The target is a nuclear transport factor 2 family protein from an uncultured Tateyamaria species. Its modelled binding site combines one face of a helix, a loop rich in proline and histidine, and neighbouring strand residues.

Target sequence: MWRGLPFKLAHCMTLELQPIFDAWGEPDAATRAALVTPALSENFYYADPHAPHPYQGVSAFLDFLTVFAERVPDAAAKIVATSRHNTHARVTLDLTRDGAPMARVQYFIDHDINGKLTRMVGFMGTEDTA

The starting binder is an antibody Fv: VH: EVQLVQSGAEVKKPGASVKVSCKASGYTSKFISMHWVRQAPGQGLEWIGYIIPDDGYTTYARKFQGRVTMTADTSTSTVYMELSSLRSEDTAVYYCARSLDLIDQALAYWGQGTLVTVSS VL: DVQVTQSPSSLSASVGDRVTITCRSSQSLSQYPAFKNLSWYLHKPGKAPQLLIYEASNRASGVPDRFSGSGSGTDFTLTISSLQPEDFATYYCQQSLQGTLTFGQGTKVEIK

The predicted pose of the binder on its target:
């Protein structure tokens, strides 16, 4: 029972990440936008090994998702692990294509006090060493 | 359709700088990289670098680090490449080119080229 | 930096010939399985280069179906199934792994 600290803990924003990653498998552009835009800050920064350079802002990220969906149809992304502290998260994600394994990715995520993502940086997982 | 129109030919002396412009029309998608590529006489294509006009992000080939600066004026849909400390081997046709999309760096649209001649 | 090397540097061919040009990368371009990061260009003197193939095997808009690309990892091939008079040109492969671009040295296809 949070009787000693209940109001501060009760007001902690819970970051719901899976709906954002559902966008990777979503073929409809308007549905992709609806999945991610409410969770992203205006100054959202995105970097990913699948992208040639980092992107700044929601519009650039949505354009990236559109191109990704065209290149990798039937993709799906599922969170398999999350670690959080303060306004940071590390998410391990499995990517599949037509149900078959494609990649394991780790995202390092920052969010603001309201739970909106400000930064997401991805790395490809490997089966081997660093 | 996307069209890229470059500034006219330039003649420069060694040690000078040159600034070439590239104006895009029909350019509707933001955050797509704009590249510069050159070809010296008798040589192959050589990538110089790119700029993303909307946020000013740049990447330069190692050979040109310290001598090249790329800038953009989004109000005129124009990108610029400035090459300093010119040498005779910088004599080339300089092309601007736009990537296919945000992910694929295949160069789908090309300017007409700008001849830069560096001679004493 | 990723380097790409073309073979041959030049070749002579007749109209109707099948032409094959190879491109080898100094490191795998399929490090990210969704993308191949390789493209092919045609270049004629006095004209801008023209994109032929992107993502190793996809023809660009308006490119005739006699042009095809294949390969993954470090080894890639451009094939012209039946050479036409307008195909005598210099061909370049280009890698784009990790946001830096490198062109091959070019392959000149000449009429003989």
């Amino acid at each position: 029972m949070w009787r000693g600290l209940p109001f501060k803990l009760a007001h902690c924003m819970t970051l719901e990440l899976q709906p954002i990653f559902d966008a990777w498998g979503e073929p409809d552009a308007a549905t992709r936008a609806a999945l991610v835009t409410p969770a992203l800050s205006e100054n959202f920064y995105y970097a990913d090994p699948h992208a040639p350079h980092p992107y700044q802002g929601v519009s650039a990220f949505l354009d990236f998702l559109t191109v990704f969906a065209e290149r990798v149809p039937d993709a799906a992304a599922k969170i398999v692990a999350t670690s959080r502290h303060n306004t940071h998260a590390r998410v391990t994600l499995d990517l599949t294509r037509d149900g078959a394994p494609m990649a394991r990715v780790q995202y390092f995520i920052d969010h603001d006090i309201n739970g909106k993502l400000t930064r997401m940086v991805g790395f490809m997982g490997t089966e081997d060493t660093a | 359709e996307v069209q890229l129109v470059q500034s006219g030919a330039e003649v420069k002396k060694p040690g000078a700088s040159v600034k070439v412009s590239c104006k895009a029309s029909g350019y509707t998608s933001k955050f797509i990289s704009m590249h510069w590529v050159r070809q010296a006489p008798g040589q192959g294509l050589e990538w110089i670098g790119y700029i993303i006009p909307d946020d000013g992000y740049t990447t330069y080939a190692r050979k040109f680090q310290g001598r090249v600066t790329m800038t953009a004026d989004t109000s005129t849909s124009t990108v610029y490449m400035e090459l300093s400390s010119l040498r005779s081997e910088d004599t080339a046709v300089y092309y601007c080119a736009r990537s296919l999309d945000l992910i694929d760096q295949a160069l789908a649209y090309w300017g007409q080229g700008t001849l830069v001649t560096v001679s004493s | 930096d990723v380097q790409v090397t073309q073979s041959p540097s030049s070749l002579s061919a007749s109209v109707g010939d099948r032409v094959t040009i190879t491109c080898r990368s100094s490191q795998s371009l399929s490090q990210y399985p969704a993308f191949k990061n390789l493209s092919w260009y045609l270049h004629k003197p006095g004209k801008a280069p023209q994109l032929l193939i992107y993502e190793a095997s996809n023809r660009a808009s308006g490119v005739p179906d006699r042009f095809s690309g294949s390969g993954s990892g470090t080894d890639f091939t451009l094939t012209i199934s039946s050479l036409q008079p307008e195909d005598f040109a210099t061909y370049y492969c280009q890698q784009s792994l990790q946001g830096t671009l490198t062109f091959g040295q070019g392959t000149k296809v000449e009429i003989k």

All structures and binding outcomes described here come from computational prediction, not measurement. Binder residues are marked HC (heavy chain) or LC (light chain), and unmarked residues are the target's. Numbering runs sequentially along each chain and follows no antibody scheme.

In the starting design, which serves as the first lead, CDR-H3 lies along the target helix from Asp63 to Arg71. CDR-H2 meets the loop at His53, while CDR-L1 reaches His50, Phe68 and Val72.

## Variant 1: HC D104T

Versus the current lead, HC D104T is predicted to bind far worse. HC Asp104, in CDR-H3, rests against Arg71 and forms a salt bridge with it. The threonine variant has no reliably modelled pose, so its contacts are unknown. A short side chain branched near the backbone may be poorly shaped to meet the arginine. The aspartate stays.

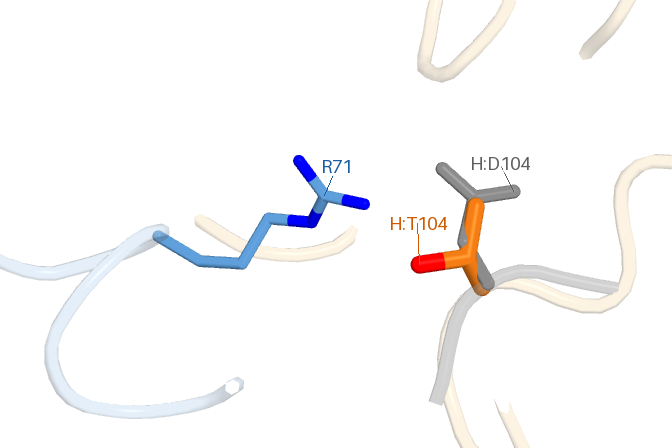
HC D104T beside target Arg71, with the variant laid onto the earlier pose, the old side chain gray, the new one orange and the target blue. Here and below, any dashes link polar atoms that lie close in one sampled model; the text counts only contacts that most of the models share.

## Variant 2: LC F35Y

The prediction for LC F35Y is a large reduction in binding. LC Phe35, in CDR-L1, nestles among His50, Phe68, Arg71 and Val72, whereas the tyrosine variant cannot be placed with confidence. The swap adds only a hydroxyl, which suggests that this niche lacks either room or a hydrogen-bonding partner for it. The lead is unchanged.

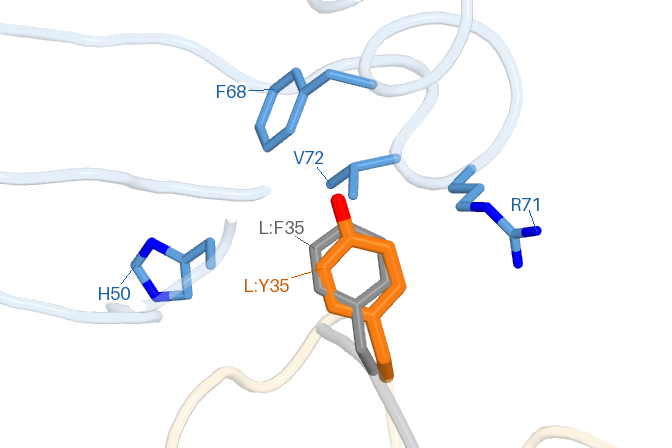
LC F35Y with target His50, Phe68, Arg71 and Val72.

## Variant 3: HC L100I and HC L102D

One would expect the variant with HC L100I and HC L102D to bind far more weakly than the current lead. Within CDR-H3, HC Leu100 only grazes Arg71, while HC Leu102 lies against Tyr55 and Asp63 and hydrogen-bonds to Tyr55 through its backbone. No dependable pose emerges after the swaps. Placing a carboxylate near Asp63 plausibly trades nonpolar contact for repulsion, although the two swaps cannot be judged separately. Neither is kept.

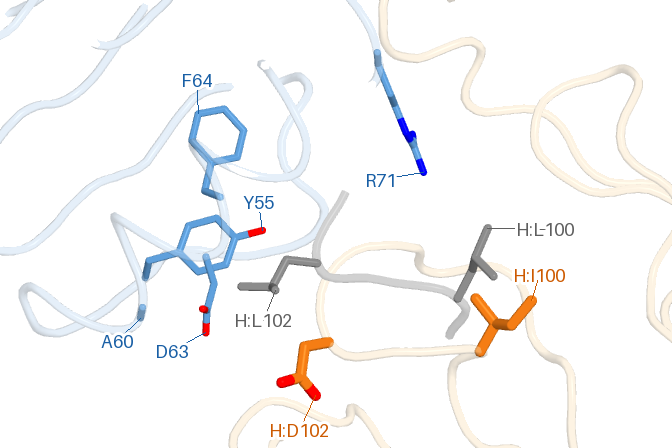
HC L102D and HC L100I with target Tyr55, Ala60, Asp63, Phe64 and Arg71.

## Variant 4: HC I52D and HC L102I

With HC I52D and HC L102I in place, predicted binding is far stronger than for the current lead. In CDR-H2, HC Ile52 simply touches His53. The aspartate keeps that contact and adds a hydrogen bond, and HC Tyr50 and HC Asp55 also gain hydrogen bonds to the same histidine.

HC Ile102 loses the leucine's backbone bond to Tyr55 but stays against Tyr55 and Asp63 and extends to Phe64 and Val67. Polar partners for the imidazole and broader nonpolar coverage of the helix could both contribute. This variant becomes the lead.

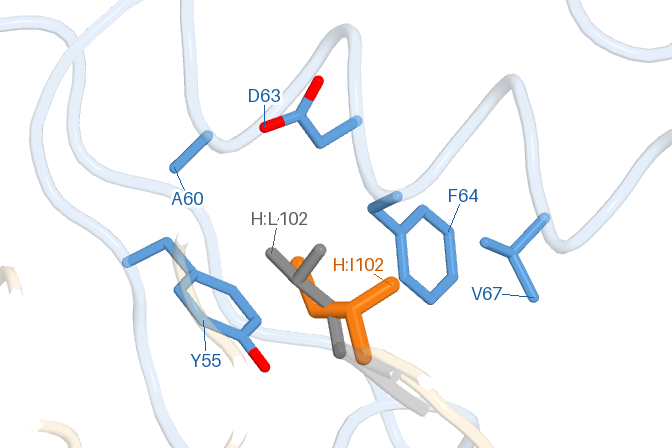
HC L102I with target Tyr55, Ala60, Asp63, Phe64 and Val67.

## Variant 5: HC D101N and HC I103L

Together, HC D101N and HC I103L greatly weaken computed affinity. HC Asn101 touches Val67 just as the aspartate does. HC Ile103 spans Phe64, Val67, Phe68 and Arg71, but leucine retains only Phe64 and Val67, and the bond from HC Asp55 to His53 also disappears. Isoleucine's shape may fit this helix face better, though the lost charge at HC 101 could matter too. Both swaps are dropped.

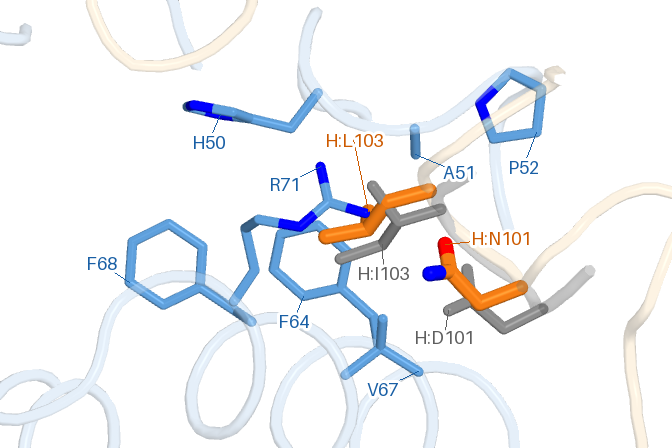
HC I103L and HC D101N with target residues including Phe64, Val67, Phe68 and Arg71.

## Variant 6: LC F35Y

LC F35Y, now made on the lead from variant 4, is classed by the prediction as strongly affinity-reducing. The phenylalanine still sits among His50, Phe68, Arg71 and Val72, and tyrosine again yields no trustworthy pose. The heavy-chain improvements apparently cannot offset the added hydroxyl, and LC Phe35 stays.

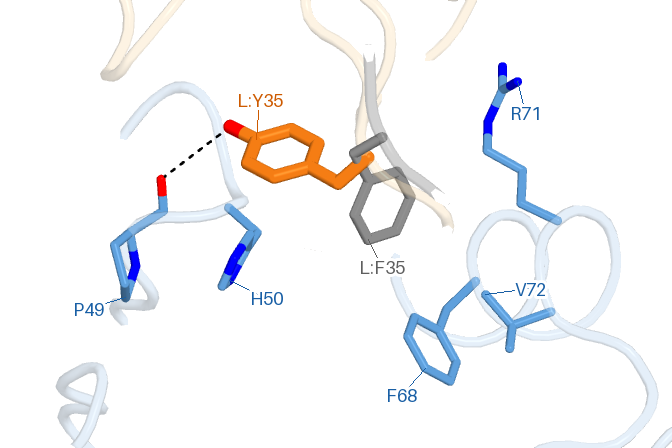
LC F35Y with target Pro49, His50, Phe68, Arg71 and Val72.

## Variant 7: HC Y50V and LC P33W

Against the current lead, the pairing of HC Y50V and LC P33W is modelled to bind worse. HC Tyr50 leans on His53 and hydrogen-bonds to both that residue and the Pro52 backbone. Valine makes no lasting contact, and HC Asp55 loses its bond to His53 as well.

In CDR-L1, LC Pro33 touches Met102, whereas tryptophan spreads across Trp24, His50, Phe68, Val72, Ala75 and Leu95. This wider footprint may fail to repay the damage around His53, or may carry a cost of its own. The lead stands.

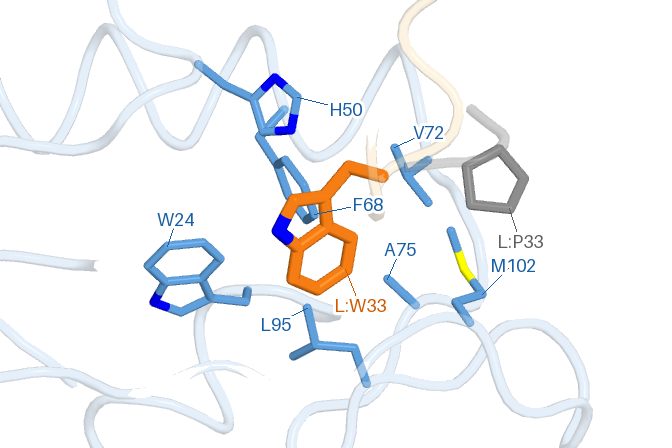
LC P33W, with the old binder laid onto the new pose, among target Trp24, His50, Phe68, Val72, Ala75, Leu95 and Met102.

## Variant 8: HC D104L and LC A34I

For HC D104L with LC A34I, the prediction is enhanced binding. In this lead HC Asp104 only brushes Arg71, so there is no salt bridge to surrender, and leucine settles against the arginine. LC Ala34 has no steady contact, while isoleucine reaches His50, Phe68, Met102 and Ala103.

Elsewhere, HC Lys30 gains a salt bridge to Asp63, HC Phe31 shifts from Ser59 and Ala60 to Asp63 and Thr66, and HC Ile102 leaves Tyr55. Greater burial of nonpolar surface is a reasonable explanation, but neither swap can claim the gain alone. Both are carried forward in the new lead.

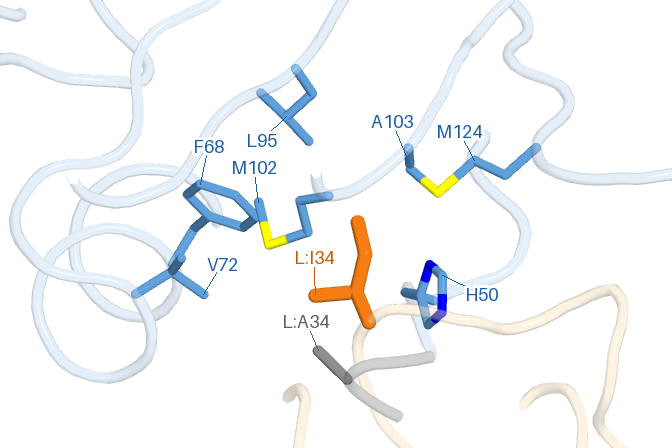
LC A34I, with the old binder laid onto the new pose, among target residues including His50, Phe68, Met102 and Ala103.

## Variant 9: LC F35H

The LC F35H variant is expected to bind far more weakly than the current lead. Histidine gives up the phenylalanine's contacts with Phe68, Arg71 and Val72 and scarcely reaches His50. Hydrogen bonds from HC Tyr50 to His53 and from LC Gln98 to the Pro49 backbone also vanish, although HC Gln105 gains contact with Pro52 and LC Ile34 exchanges Ala103 for Val72. Taken with the tyrosine results, this suggests that the niche prefers a wholly nonpolar ring. The swap is set aside.

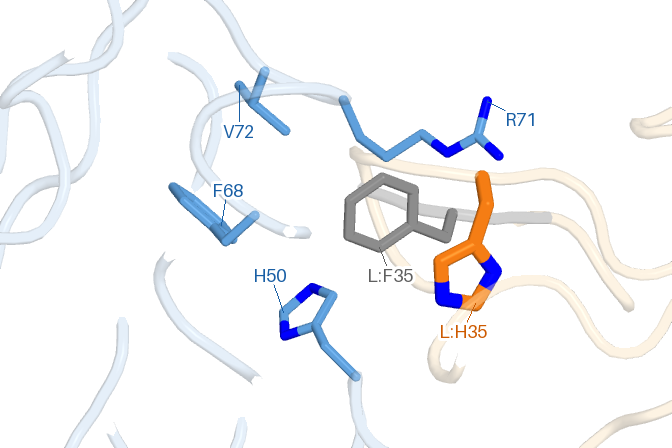
LC F35H with target His50, Phe68, Arg71 and Val72.

## Variant 10: HC I102L and LC Y54L

With HC I102L and LC Y54L in place, modelled binding is weaker than for the current lead. HC Ile102 contacts Phe64 and Val67, while leucine contacts Asp63 and Val67. The framework residue LC Tyr54 lightly touches Arg71, and its replacement has no stable contact. HC Phe31 also loses Thr66. An advantage for isoleucine in reaching Phe64 would agree with variant 4, but neither comparison isolates it. The lead is retained.

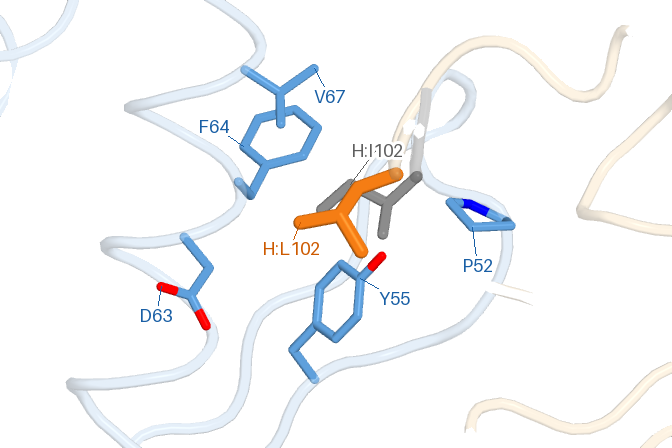
HC I102L with target Pro52, Tyr55, Asp63, Phe64 and Val67.

## Variant 11: HC L104G

HC L104G sharply weakens predicted affinity. Leucine lies against Arg71, which glycine hardly touches. A new salt bridge from LC Glu55 to Arg71 and contact between HC Gln105 and Pro52 do not make up the difference. Alongside the threonine result, this suggests a need for a side chain with enough reach to engage the arginine, and glycine may also loosen CDR-H3. Leucine stays.

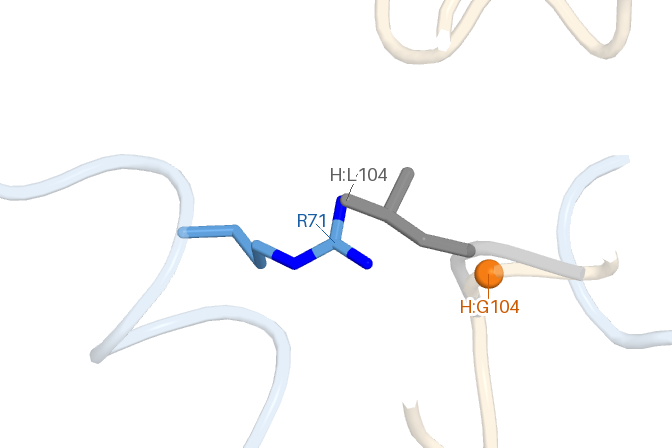
HC L104G beside target Arg71.

## Variant 12: LC Q31H

LC Q31H is computed to be roughly affinity-neutral. The CDR-L1 glutamine skims Met124, and histidine makes similarly faint contact with Met124 and Asp128. The position seems too peripheral for this exchange to matter, and the lead keeps glutamine.

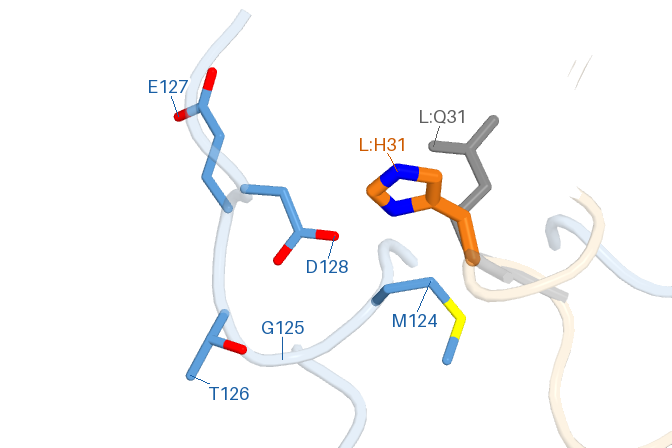
LC Q31H beside the target segment from Met124 to Asp128.

## Variant 13: HC Y57F and LC Q98F

Relative to the current lead, HC Y57F with LC Q98F is predicted to bind worse. Either ring at HC 57, in CDR-H2, rests on His53 and Pro54. In CDR-L3, LC Gln98 contacts Pro49 and hydrogen-bonds to its backbone, whereas phenylalanine merely grazes Pro52. Losing that polar anchor is the likelier cause, though a role for the tyrosine hydroxyl is not excluded. Neither swap is adopted.

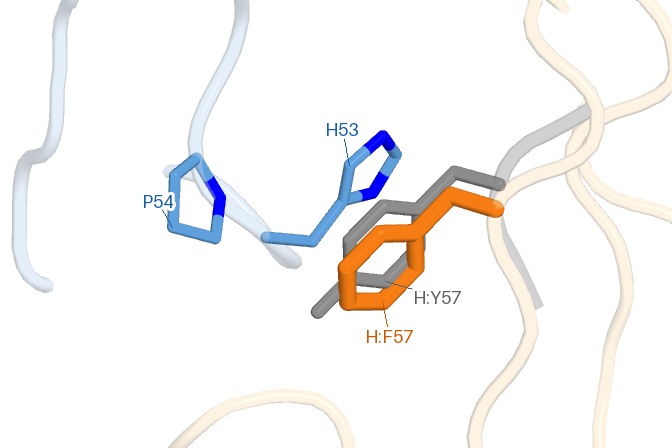
HC Y57F with target His53 and Pro54.

## Variant 14: HC S33N

The predicted effect of HC S33N is enhanced binding. HC Ser33, in CDR-H1, has no persistent contact, and asparagine only brushes Pro52 and His53, too little to explain the gain directly. Nearby, HC Phe31 trades Thr66 and Val67 for Tyr55 and Ala60, HC Ile102 regains Tyr55, and the salt bridge from HC Lys30 to Asp63 is lost. The benefit may therefore come from a reseating of the heavy-chain loops. This variant becomes the lead.

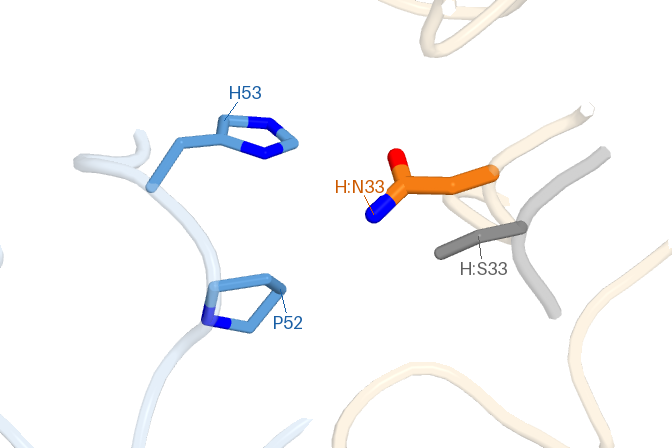
HC S33N with target Pro52 and His53.

## What the target favors

The best design overall is variant 14, which differs from the start by HC S33N, I52D, L102I and D104L and by LC A34I. It is predicted to bind far better than the starting design, with a confidently modelled interface.

Its sequence: VH: EVQLVQSGAEVKKPGASVKVSCKASGYTSKFINMHWVRQAPGQGLEWIGYIDPDDGYTTYARKFQGRVTMTADTSTSTVYMELSSLRSEDTAVYYCARSLDIILQALAYWGQGTLVTVSS VL: DVQVTQSPSSLSASVGDRVTITCRSSQSLSQYPIFKNLSWYLHKPGKAPQLLIYEASNRASGVPDRFSGSGSGTDFTLTISSLQPEDFATYYCQQSLQGTLTFGQGTKVEIK

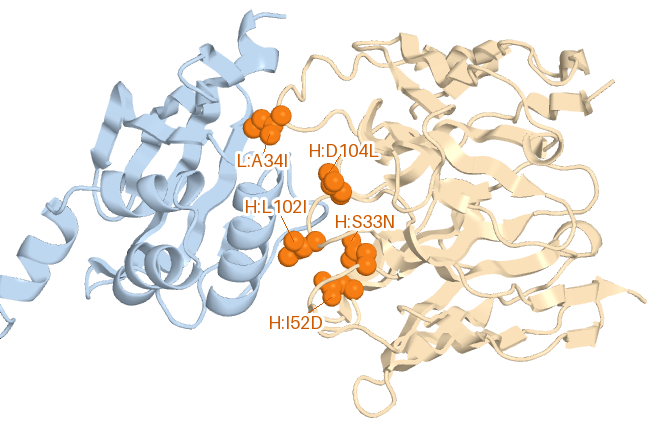
The whole final complex, with the target pale blue, the binder pale orange and side chains that differ from the start shown as orange spheres.

Along the helix, the predictions favor aliphatic side chains in CDR-H3. Isoleucines at HC 102 and 103 together cover Phe64, Val67 and Phe68, while HC Leu104 lies against Arg71 and HC Asp101 pairs with its charge. From the light chain they favor nonpolar bulk around His50 and Phe68, supplied by LC Ile34 and LC Phe35.

At His53 they favor hydrogen-bonding partners, namely HC Tyr50, Asp52 and Asp55, with an aromatic ring at HC 57 and asparagine at HC 33 close by.

The clearest things to avoid are a polar ring at LC 35 and glycine or threonine at HC 104. Paired swaps argue less directly against aspartate at HC 102, leucine at HC 102 or 103, and removal of the hydrogen-bonding side chains at HC 50 and LC 98. In these models, broader nonpolar contact pays when the polar contacts around His53 remain intact.